# Antibody changes at the surface of a nitrite reductase small subunit

The binder covered a surface made largely of loops and strands on the small subunit of a gammaproteobacterial nitrite reductase. The patch held a neighbouring leucine and tyrosine, along with basic side chains and a pair of glutamates.

Target sequence: MFSRSDLLENSGVCVLVEDVQVAVFYLPNETPEVYALGNHDPIGKANVLSRGIVGDINGELVVASPLYKQHFSLVTGRCLEEADVQVPVYQVRLEGETVVVSL

Starting antibody Fv: VH: EVQLVQSGAEVKKPGSSVKVSCKASGYTFTDFDMHWVRQAPGQGLEWIGEIDPEDDKTNYNQKFKDRATLTVDKSTSTAYMELSSLRSEDTAVYYCAREGFDEDIDELQVIWGQGTLVTVSS VL: DIQMTQSPSSVSASVGDRVTITCKASQGIGLSLAWYQQKPGKSPKLLIYATDNLQSGVPSRFSDSGSGTDFTLTISSLQPEDFATYFCQQQSYTPRTFGGGTKVEIK

Folding the sequences together gives this model.
């Protein structure tokens, strides 16, 4: 758990949950408003997904990795450009002023 | 200092195979993918494939999938590219390249070997 | 496969000239484009990756622009060390593919 005030609108932040780096994205105009992926880009082998640019491709919410600008679905964790690549998706929700991430 | 040192030039006959080595030093070998690229004389660059040294997962350019084999030896930090059924159009300089994000300088880095000339002549 | 088409194939230029090289992808690649420089007898050197990331140590006279299918590398004031061949590469899709190259020669 961590504070809602730590979130950045339309952006990600990295949090450590039970020694796992989790990228949490806050999209206040979406339902749900928060999404969580593993922070590790397996293609570039770096912990960078929280720094990616959030967007929409054909109605699918995505984050573009800072490395090669490949897109990972915020819902499924799948890479749109490399069909066999997927990052973990975690449950996340807002409870008042608290962000709750479940591994 | 990160270095990729490739094996020496090879002259081969059509129909034979070649195995080019690429010895890595100066970094943790399993942290970065190894790519193989070739360049025919006077031509552009052609991607052959990549291997993840941690789990041996490979991705090949389909053009080479039936003839190319990428392997690694973790104990010697060495990557290998083998190309079989050689023909004259396989004459090229073959490069290994380590690609990955360098967290110390916060940027993608690509380190290339010096290249290995493979000449296929009848 | 995504075909990368560069133009021109060569350019003759003088020191101080502005040089523009174009790269066109056969399908959209977003921003997943890299530029390499290669001097004779040497391995390629990465200049720019993911369109907007200039490598440390690369002079600010190198820049690029574009998205989707159309990309441009610009050398704003050519220097003697810039005479080389330049390649674009798309990095999103397997197989990774390179443009045919643009040779920048001294006039």
């Amino acid at each position: 758990m961590f504070s809602r005030s730590d979130l950045l609108e339309n952006s990600g932040v990295c949090v450590l949950v039970e020694d796992v780096q989790v990228a949490v994205f806050y999209l206040p105009n979406e339902t749900p408003e928060v999404y969580a992926l593993g922070n590790h880009d397996p293609i570039g082998k770096a912990n960078v997904l929280s720094r990616g640019i959030v967007g929409d491709i054909n109605g699918e919410l995505v984050v573009a990795s800072p490395l090669y600008k490949q897109h990972f679905s915020l819902v499924t964790g799948r890479c749109l450009e490399e069909a066999d690549v997927q990052v973990p998706v975690y449950q996340v929700r807002l409870e008042g002023e608290t962000v709750v991430v479940s591994l | 200092e990160v270095q990729l040192v490739q094996s020496g030039a090879e002259v081969k006959k059509p129909g034979s195979s070649v195995k080019v080595s690429c010895k890595a030093s100066g970094y943790t070998f399993t942290d970065f993918d190894m790519h193989w690229v070739r360049q025919a004389p006077g031509q552009g660059l052609e991607w052959i494939g990549e291997i993840d040294p941690e789990d041996d997962k490979t991705n090949y350019n389909q053009k080479f999938k039936d003839r190319a084999t990428l392997t690694v030896d973790k104990s010697t930090s060495t990557a290998y590219m083998e190309l079989s059924s050689l023909r004259s159009e396989d004459t090229a300089v073959y490069y290994c390249a380590r690609e990955g994000f360098d967290e110390d300088i916060d940027e993608l880095q690509v380190i290339w070997g010096q290249g290995t000339l493979v000449t296929v002549s009848s | 496969d995504i075909q990368m088409t560069q133009s021109p194939s060569s350019v003759s230029a003088s020191v101080g000239d502005r040089v523009t090289i174009t790269c066109k992808a056969s399908q959209g690649i977003g921003l997943s484009l890299a530029w390499y420089q290669q001097k004779p007898g040497k391995s390629p050197k990465l200049l720019i990756y993911a369109t907007d990331n200039l490598q440390s140590g690369v002079p600010s006279r190198f820049s690029d622009s574009g998205s989707g299918t159309d990309f441009t590398l610009t050398i704003s004031s050519l220097q003697p060390e810039d005479f080389a061949t330049y390649f674009c590469q798309q990095q999103s899709y397997t197989p990774r593919t390179f443009g045919g190259g643009t040779k920048v020669e001294i006039k």

All structures and binding effects were computed, and none was measured. HC and LC mark the antibody's heavy and light chains, each numbered sequentially, and residues without either label belong to the target.

At the start, HC Phe101 lay against Ala46 and Leu67, while both chains surrounded Tyr68. Antibody aspartates formed salt bridges with Lys45, Arg51 and Lys69, and CDR-L3 reached Gln70, Glu81 and Glu82.

## Step 1: tyrosine in place of LC Gly30, arginine in place of LC Tyr93

Together, these changes were predicted to improve binding. The glycine in CDR-L1 had made no lasting contact, whereas the tyrosine rested on Ile57 and His71. In CDR-L3, arginine lay against Glu81 like its predecessor, and LC Gln91 gained a backbone hydrogen bond to Gln70. The added ring may have buried more surface, although neither change was tested alone. Both entered the working design.

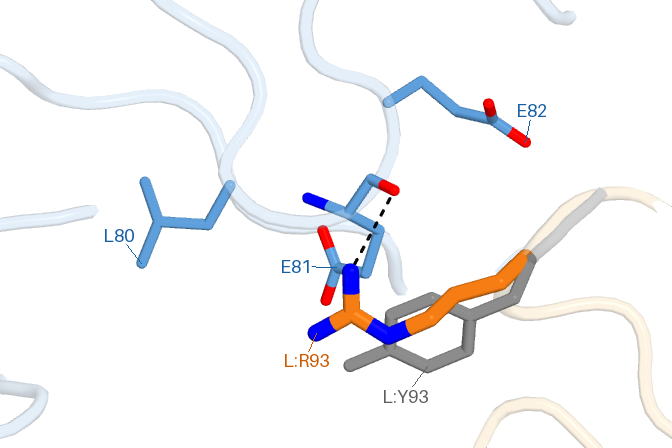
Arginine (orange) in place of LC Tyr93 (gray), with target Leu80, Glu81 and Glu82 in blue. Only one of the repeated predictions is pictured each time, with dashes for its possible hydrogen bonds; the text goes by what most predictions agree on, which may be fewer bonds.

## Step 2: glutamate in place of HC Asp106, arginine in place of LC Ser92

This pair was predicted to impair binding sharply and was discarded. In CDR-H3, the aspartate had formed a salt bridge with Arg51, which the longer glutamate only grazed despite carrying the same charge. The arginine kept serine's backbone hydrogen bond to Gln70 and added a salt bridge with Glu81. That gain apparently could not offset the losses, which included hydrogen bonds from LC Ala50 to Lys69 and from LC Arg96 to Tyr68.

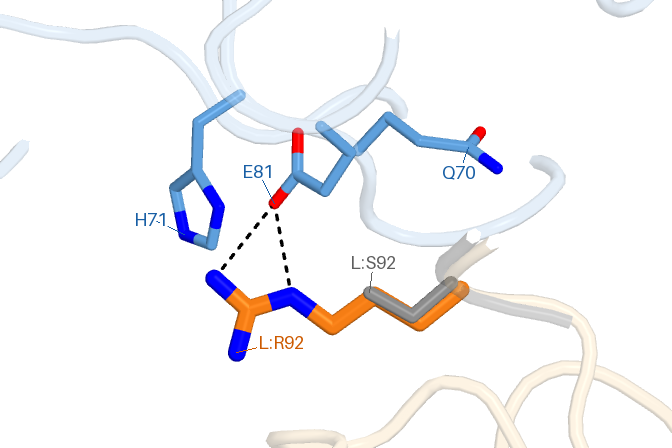
Arginine in place of LC Ser92, with target Gln70, His71 and Glu81.

## Step 3: histidine in place of LC Ser92

Histidine alone was predicted to impair binding severely. Serine had made a backbone hydrogen bond to Gln70, but the variant could not be placed reliably on the target, leaving its contacts unknown. A ring may have been too bulky for this part of CDR-L3. Serine stayed.

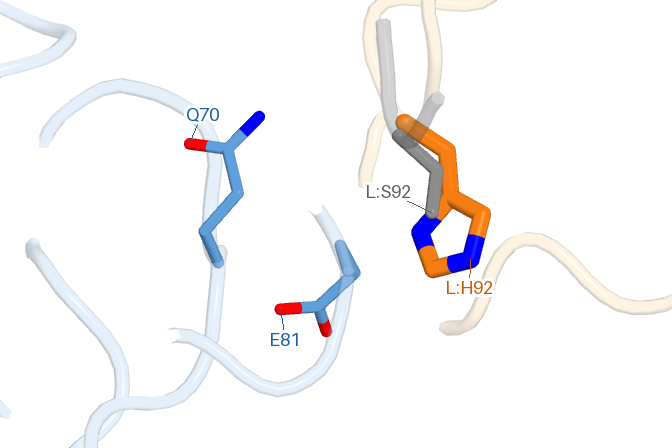
Histidine in place of LC Ser92, with target Gln70 and Glu81.

## Step 4: lysine in place of LC Ser92

Lysine was predicted to impair binding, though less than histidine. It preserved the Gln70 bond and reached Glu81, but Lys69 lost its hydrogen bond with LC Ala50 and its salt bridge with LC Asp52. Every larger residue tried here had accompanied a setback, suggesting that the site suited the small serine, which was retained.

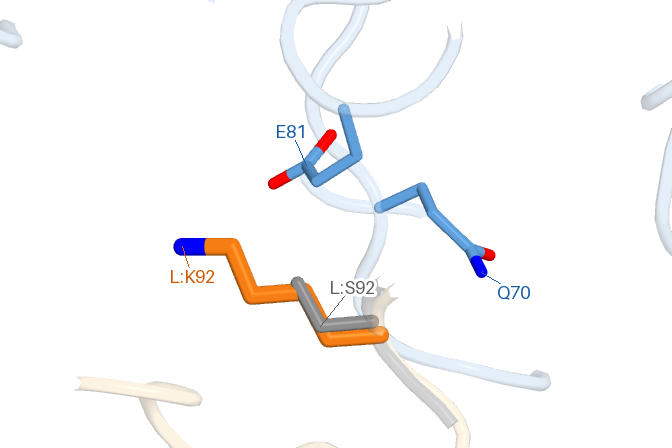
Lysine in place of LC Ser92, with target Gln70 and Glu81.

## Step 5: threonine in place of HC Asp52, leucine in place of HC Ile105

Binding was predicted to improve, and both changes were carried forward. In CDR-H2, threonine exchanged a salt bridge with Lys45 for a hydrogen bond, while HC Asp33 still supplied an opposing charge. Neither residue at HC position 105 made sustained contact. Elsewhere, LC Tyr30 shifted from Ile57 to Lys69. A neutral partner may have sufficed beside an already paired lysine, but the contacts did not clearly explain the gain.

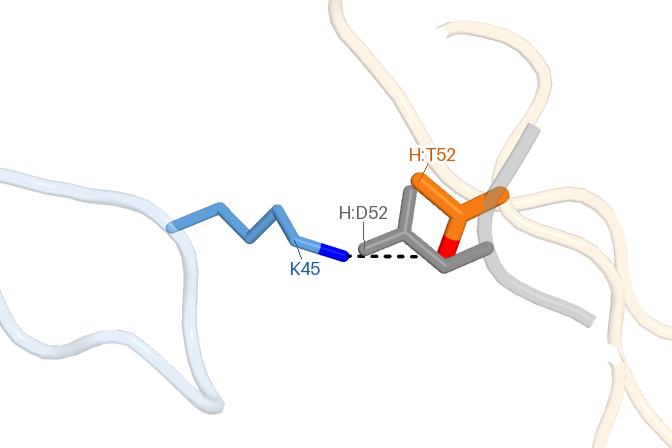
Threonine in place of HC Asp52, with target Lys45.

## Step 6: threonine in place of LC Ser32, glycine in place of LC Arg93

The combination was predicted to impair binding greatly and was dropped. Threonine kept the hydrogen bond to the Tyr68 backbone and added packing there. Glycine gave up the Glu81 contact, the bonds from LC Gln91 and LC Ser92 to Gln70 disappeared, and HC Thr52 lost its bond to Lys45. Flexible glycine may have loosened CDR-L3, though threonine could also have contributed.

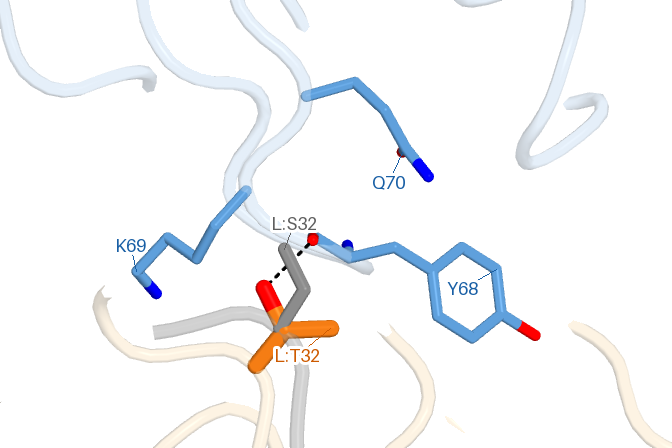
Threonine in place of LC Ser32, with target Tyr68, Lys69 and Gln70.

## Step 7: isoleucine in place of HC Leu108

This single CDR-H3 change was predicted to improve binding. Leucine had contacted Tyr68, while isoleucine reached Leu67 as well. LC Ala50 also settled against Tyr68 and HC Asp33 against Lys45, although LC Arg96 lost its hydrogen bond to Tyr68. Because the side chains are isomers, shape probably mattered, with branching nearer the backbone fitting this hydrophobic patch better. Isoleucine joined the working design.

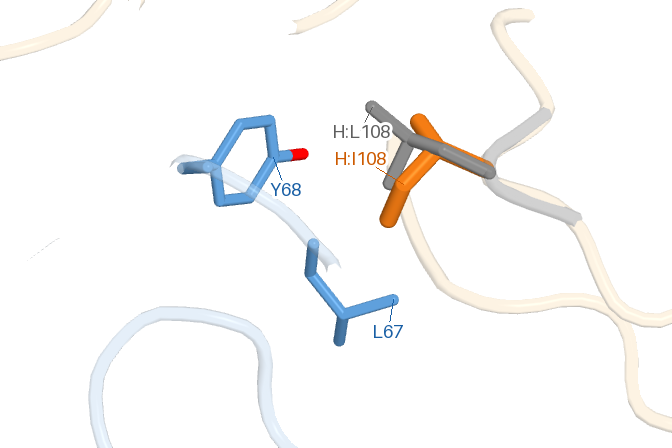
Isoleucine in place of HC Leu108, with target Leu67 and Tyr68.

## Step 8: histidine in place of HC Phe101, leucine in place of LC Tyr49

These changes were predicted to impair binding, so neither was kept. Histidine retained phenylalanine's contacts with Ala46 and Leu67, but its polar ring may have suited these nonpolar partners less well. The framework tyrosine had only brushed Leu67, whereas leucine met Tyr68. Meanwhile, LC Asp52 lost its salt bridge with Lys69, and LC Arg96 its packing against Tyr68.

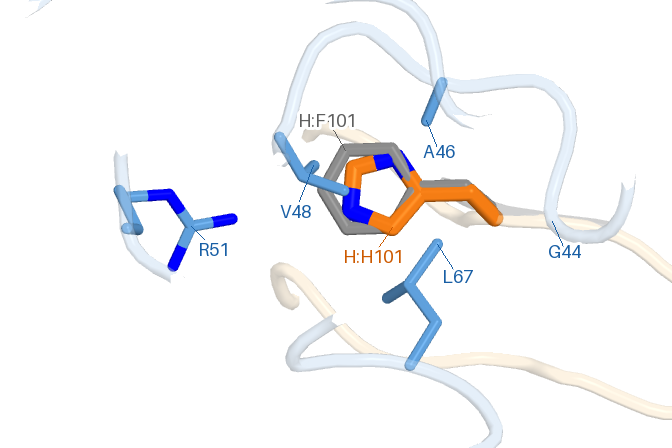
Histidine in place of HC Phe101, with target Gly44, Ala46, Val48, Arg51 and Leu67.

## Step 9: valine in place of HC Glu99, phenylalanine in place of LC Tyr49

The prediction was impaired binding, and the working design stood. Glutamate had both hydrogen-bonded to Tyr68 and lain against it, while the shorter, nonpolar valine scarcely reached it. Phenylalanine, like tyrosine, merely skimmed Leu67. The same LC Asp52 and LC Arg96 contacts vanished as in step 8, so replacing LC Tyr49 may have contributed both times.

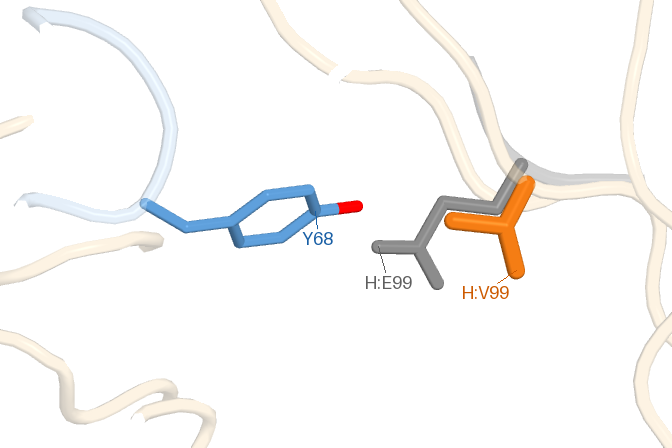
Valine in place of HC Glu99, with target Tyr68.

## Step 10: tyrosine in place of HC Asp106, tryptophan in place of HC Ile108

Introducing these aromatics was predicted to impair binding heavily, and both were rejected. No dependable arrangement of the complex emerged. Tyrosine removed the charge that had paired with Arg51, and tryptophan may have crowded Leu67 and Tyr68, where isoleucine had fitted.

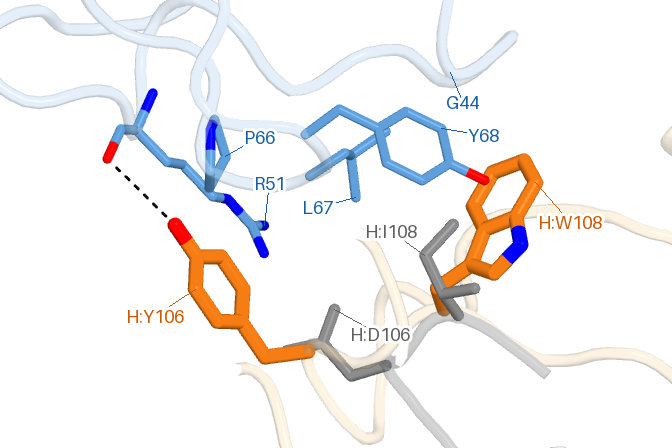
Tryptophan in place of HC Ile108 and tyrosine in place of HC Asp106, with target Gly44, Arg51, Pro66, Leu67 and Tyr68.

## Step 11: threonine in place of LC Tyr30, histidine in place of LC Ala50

Predicted binding was strongly impaired, and neither change was adopted. Tyrosine had covered Lys69 and His71, while the CDR-L2 alanine had touched Tyr68 and made a backbone hydrogen bond to Lys69. The variant's placement was uncertain, so lost aromatic packing and crowding by histidine remained only possibilities.

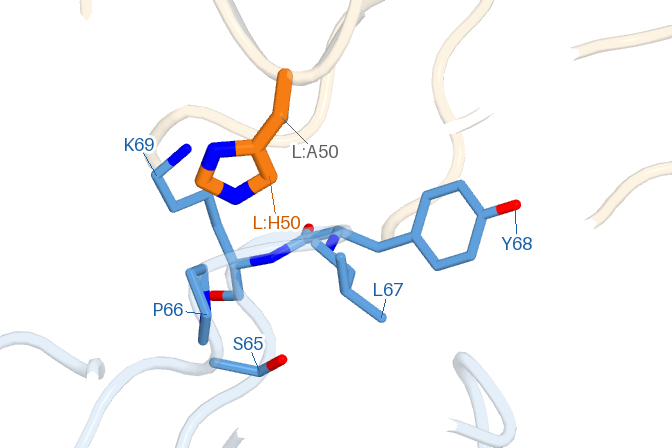
Histidine in place of LC Ala50, overlaid on the earlier design's pose, with target Ser65 through Lys69.

## Step 12: serine in place of HC Phe101, tryptophan in place of LC Arg96

This pairing was predicted to impair binding severely and was set aside. Phenylalanine had covered Ala46 and Leu67, and arginine had flanked Tyr68. The new complex was too uncertain to interpret, but serine offered little hydrophobic surface, and rigid tryptophan may not have fitted where flexible arginine had.

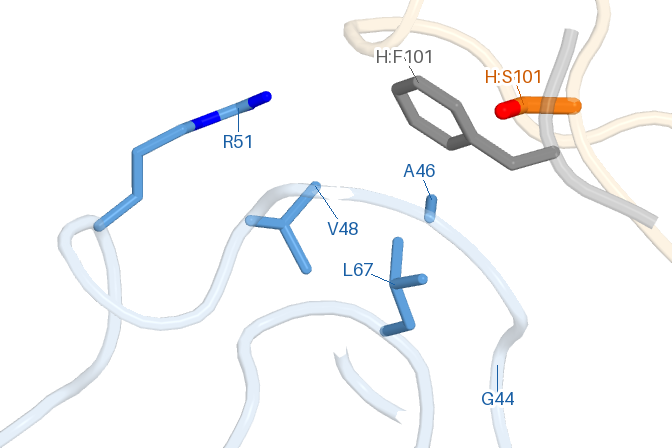
Serine in place of HC Phe101, overlaid on the earlier design's pose, with target Gly44, Ala46, Val48, Arg51 and Leu67.

## Step 13: valine in place of HC Ile108, tryptophan in place of LC Ser32

A large impairment of binding was predicted, leaving the working design unchanged. Valine still met Leu67 and Tyr68. Tryptophan traded serine's hydrogen bond to the Tyr68 backbone for contacts with Ile43, Tyr68, Gln70 and Glu82, and the antibody sat differently on the target. The bulky ring plausibly forced that rearrangement.

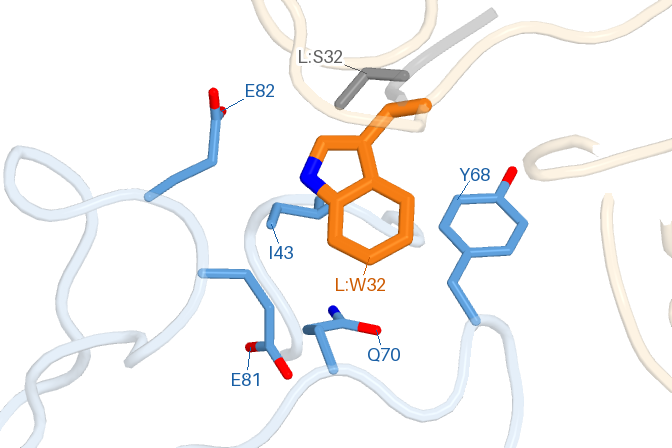
Tryptophan in place of LC Ser32, with the old binder overlaid on the new pose and target Ile43, Tyr68, Gln70, Glu81 and Glu82 drawn.

## Step 14: methionine in place of HC Ile108, tyrosine in place of LC Arg93

Jointly, these were predicted to impair binding greatly, and neither was retained. Methionine kept the Leu67 and Tyr68 contacts and tyrosine the Glu81 contact, so their immediate partners did not explain the result. The cost may have been indirect: LC Ser92 lost its Gln70 bond, LC Arg96 left Tyr68, and LC Tyr30 exchanged Lys69 for Ile57 and Glu81.

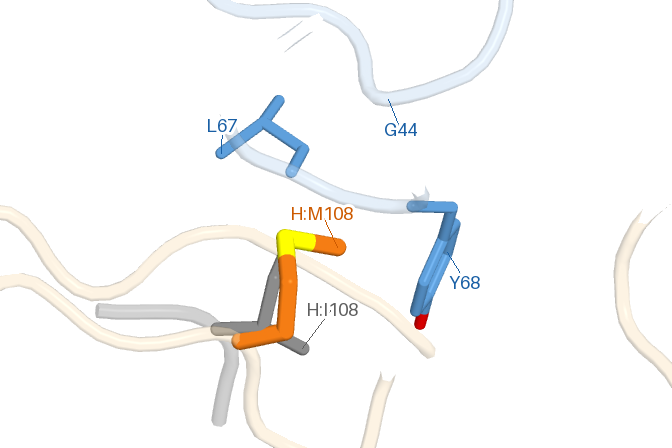
Methionine in place of HC Ile108, with target Gly44, Leu67 and Tyr68.

## Step 15: glutamate in place of HC Gln109, glycine in place of LC Tyr30

These changes were predicted to impair binding sharply and were discarded. Neither residue at HC position 109 engaged the target consistently, whereas glycine surrendered the packing against Lys69 and His71. Losing the ring was the likelier cause, although the added charge could not be ruled out.

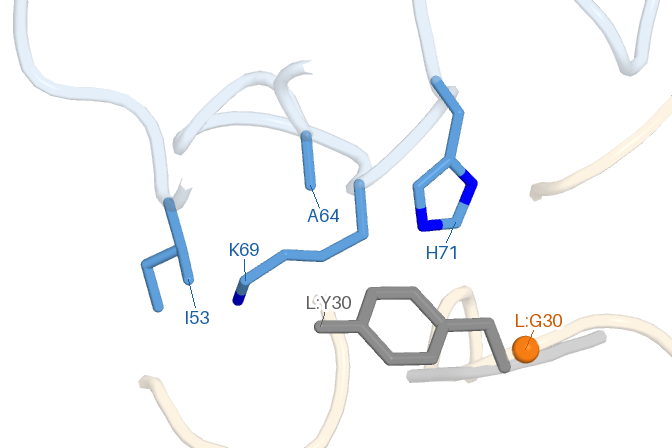
Glycine in place of LC Tyr30, with target Ile53, Ala64, Lys69 and His71.

## What this target wanted from a binder

The best design emerged from step 7 and was predicted to bind far better than the start. It carried LC Tyr30, LC Arg93, HC Thr52, HC Leu105 and HC Ile108.

Final sequence: VH: EVQLVQSGAEVKKPGSSVKVSCKASGYTFTDFDMHWVRQAPGQGLEWIGEITPEDDKTNYNQKFKDRATLTVDKSTSTAYMELSSLRSEDTAVYYCAREGFDEDLDEIQVIWGQGTLVTVSS VL: DIQMTQSPSSVSASVGDRVTITCKASQGIYLSLAWYQQKPGKSPKLLIYATDNLQSGVPSRFSDSGSGTDFTLTISSLQPEDFATYFCQQQSRTPRTFGGGTKVEIK

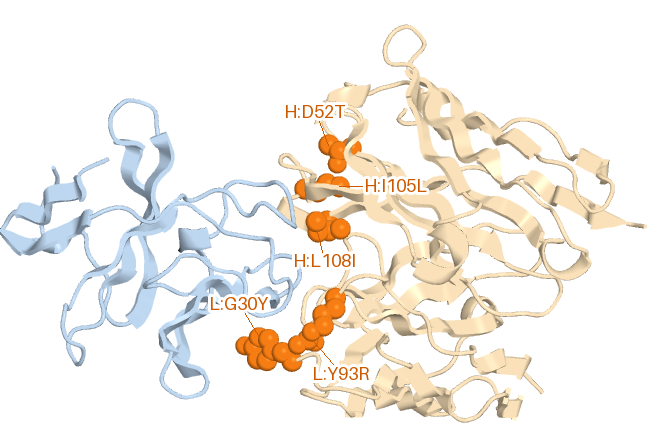
The final complex, with the target pale blue, the binder pale orange and side chains that differ from the start as orange spheres.

The predictions favored close hydrophobic packing around Ala46, Leu67 and Tyr68, supplied by HC Phe101 and HC Ile108, the latter being the only gain demonstrated alone. They also favored an aromatic LC Tyr30 over Lys69 and His71, and LC Arg93 beside Glu81.

The preferred designs kept acidic partners for the basic residues: HC Asp33 for Lys45, HC Asp106 for Arg51 and LC Asp52 for Lys69. Hydrogen bonds linked HC Glu99 to Tyr68, HC Thr52 to Lys45 and LC Thr94 to Glu82, while small residues at LC positions 32, 50 and 92 maintained bonds involving the backbone.

The clearest change to avoid was enlarging LC Ser92. Evidence from paired changes also argued against adding bulk around Tyr68, removing the contacting aromatic rings, or giving up the bonds to Arg51 and Gln70.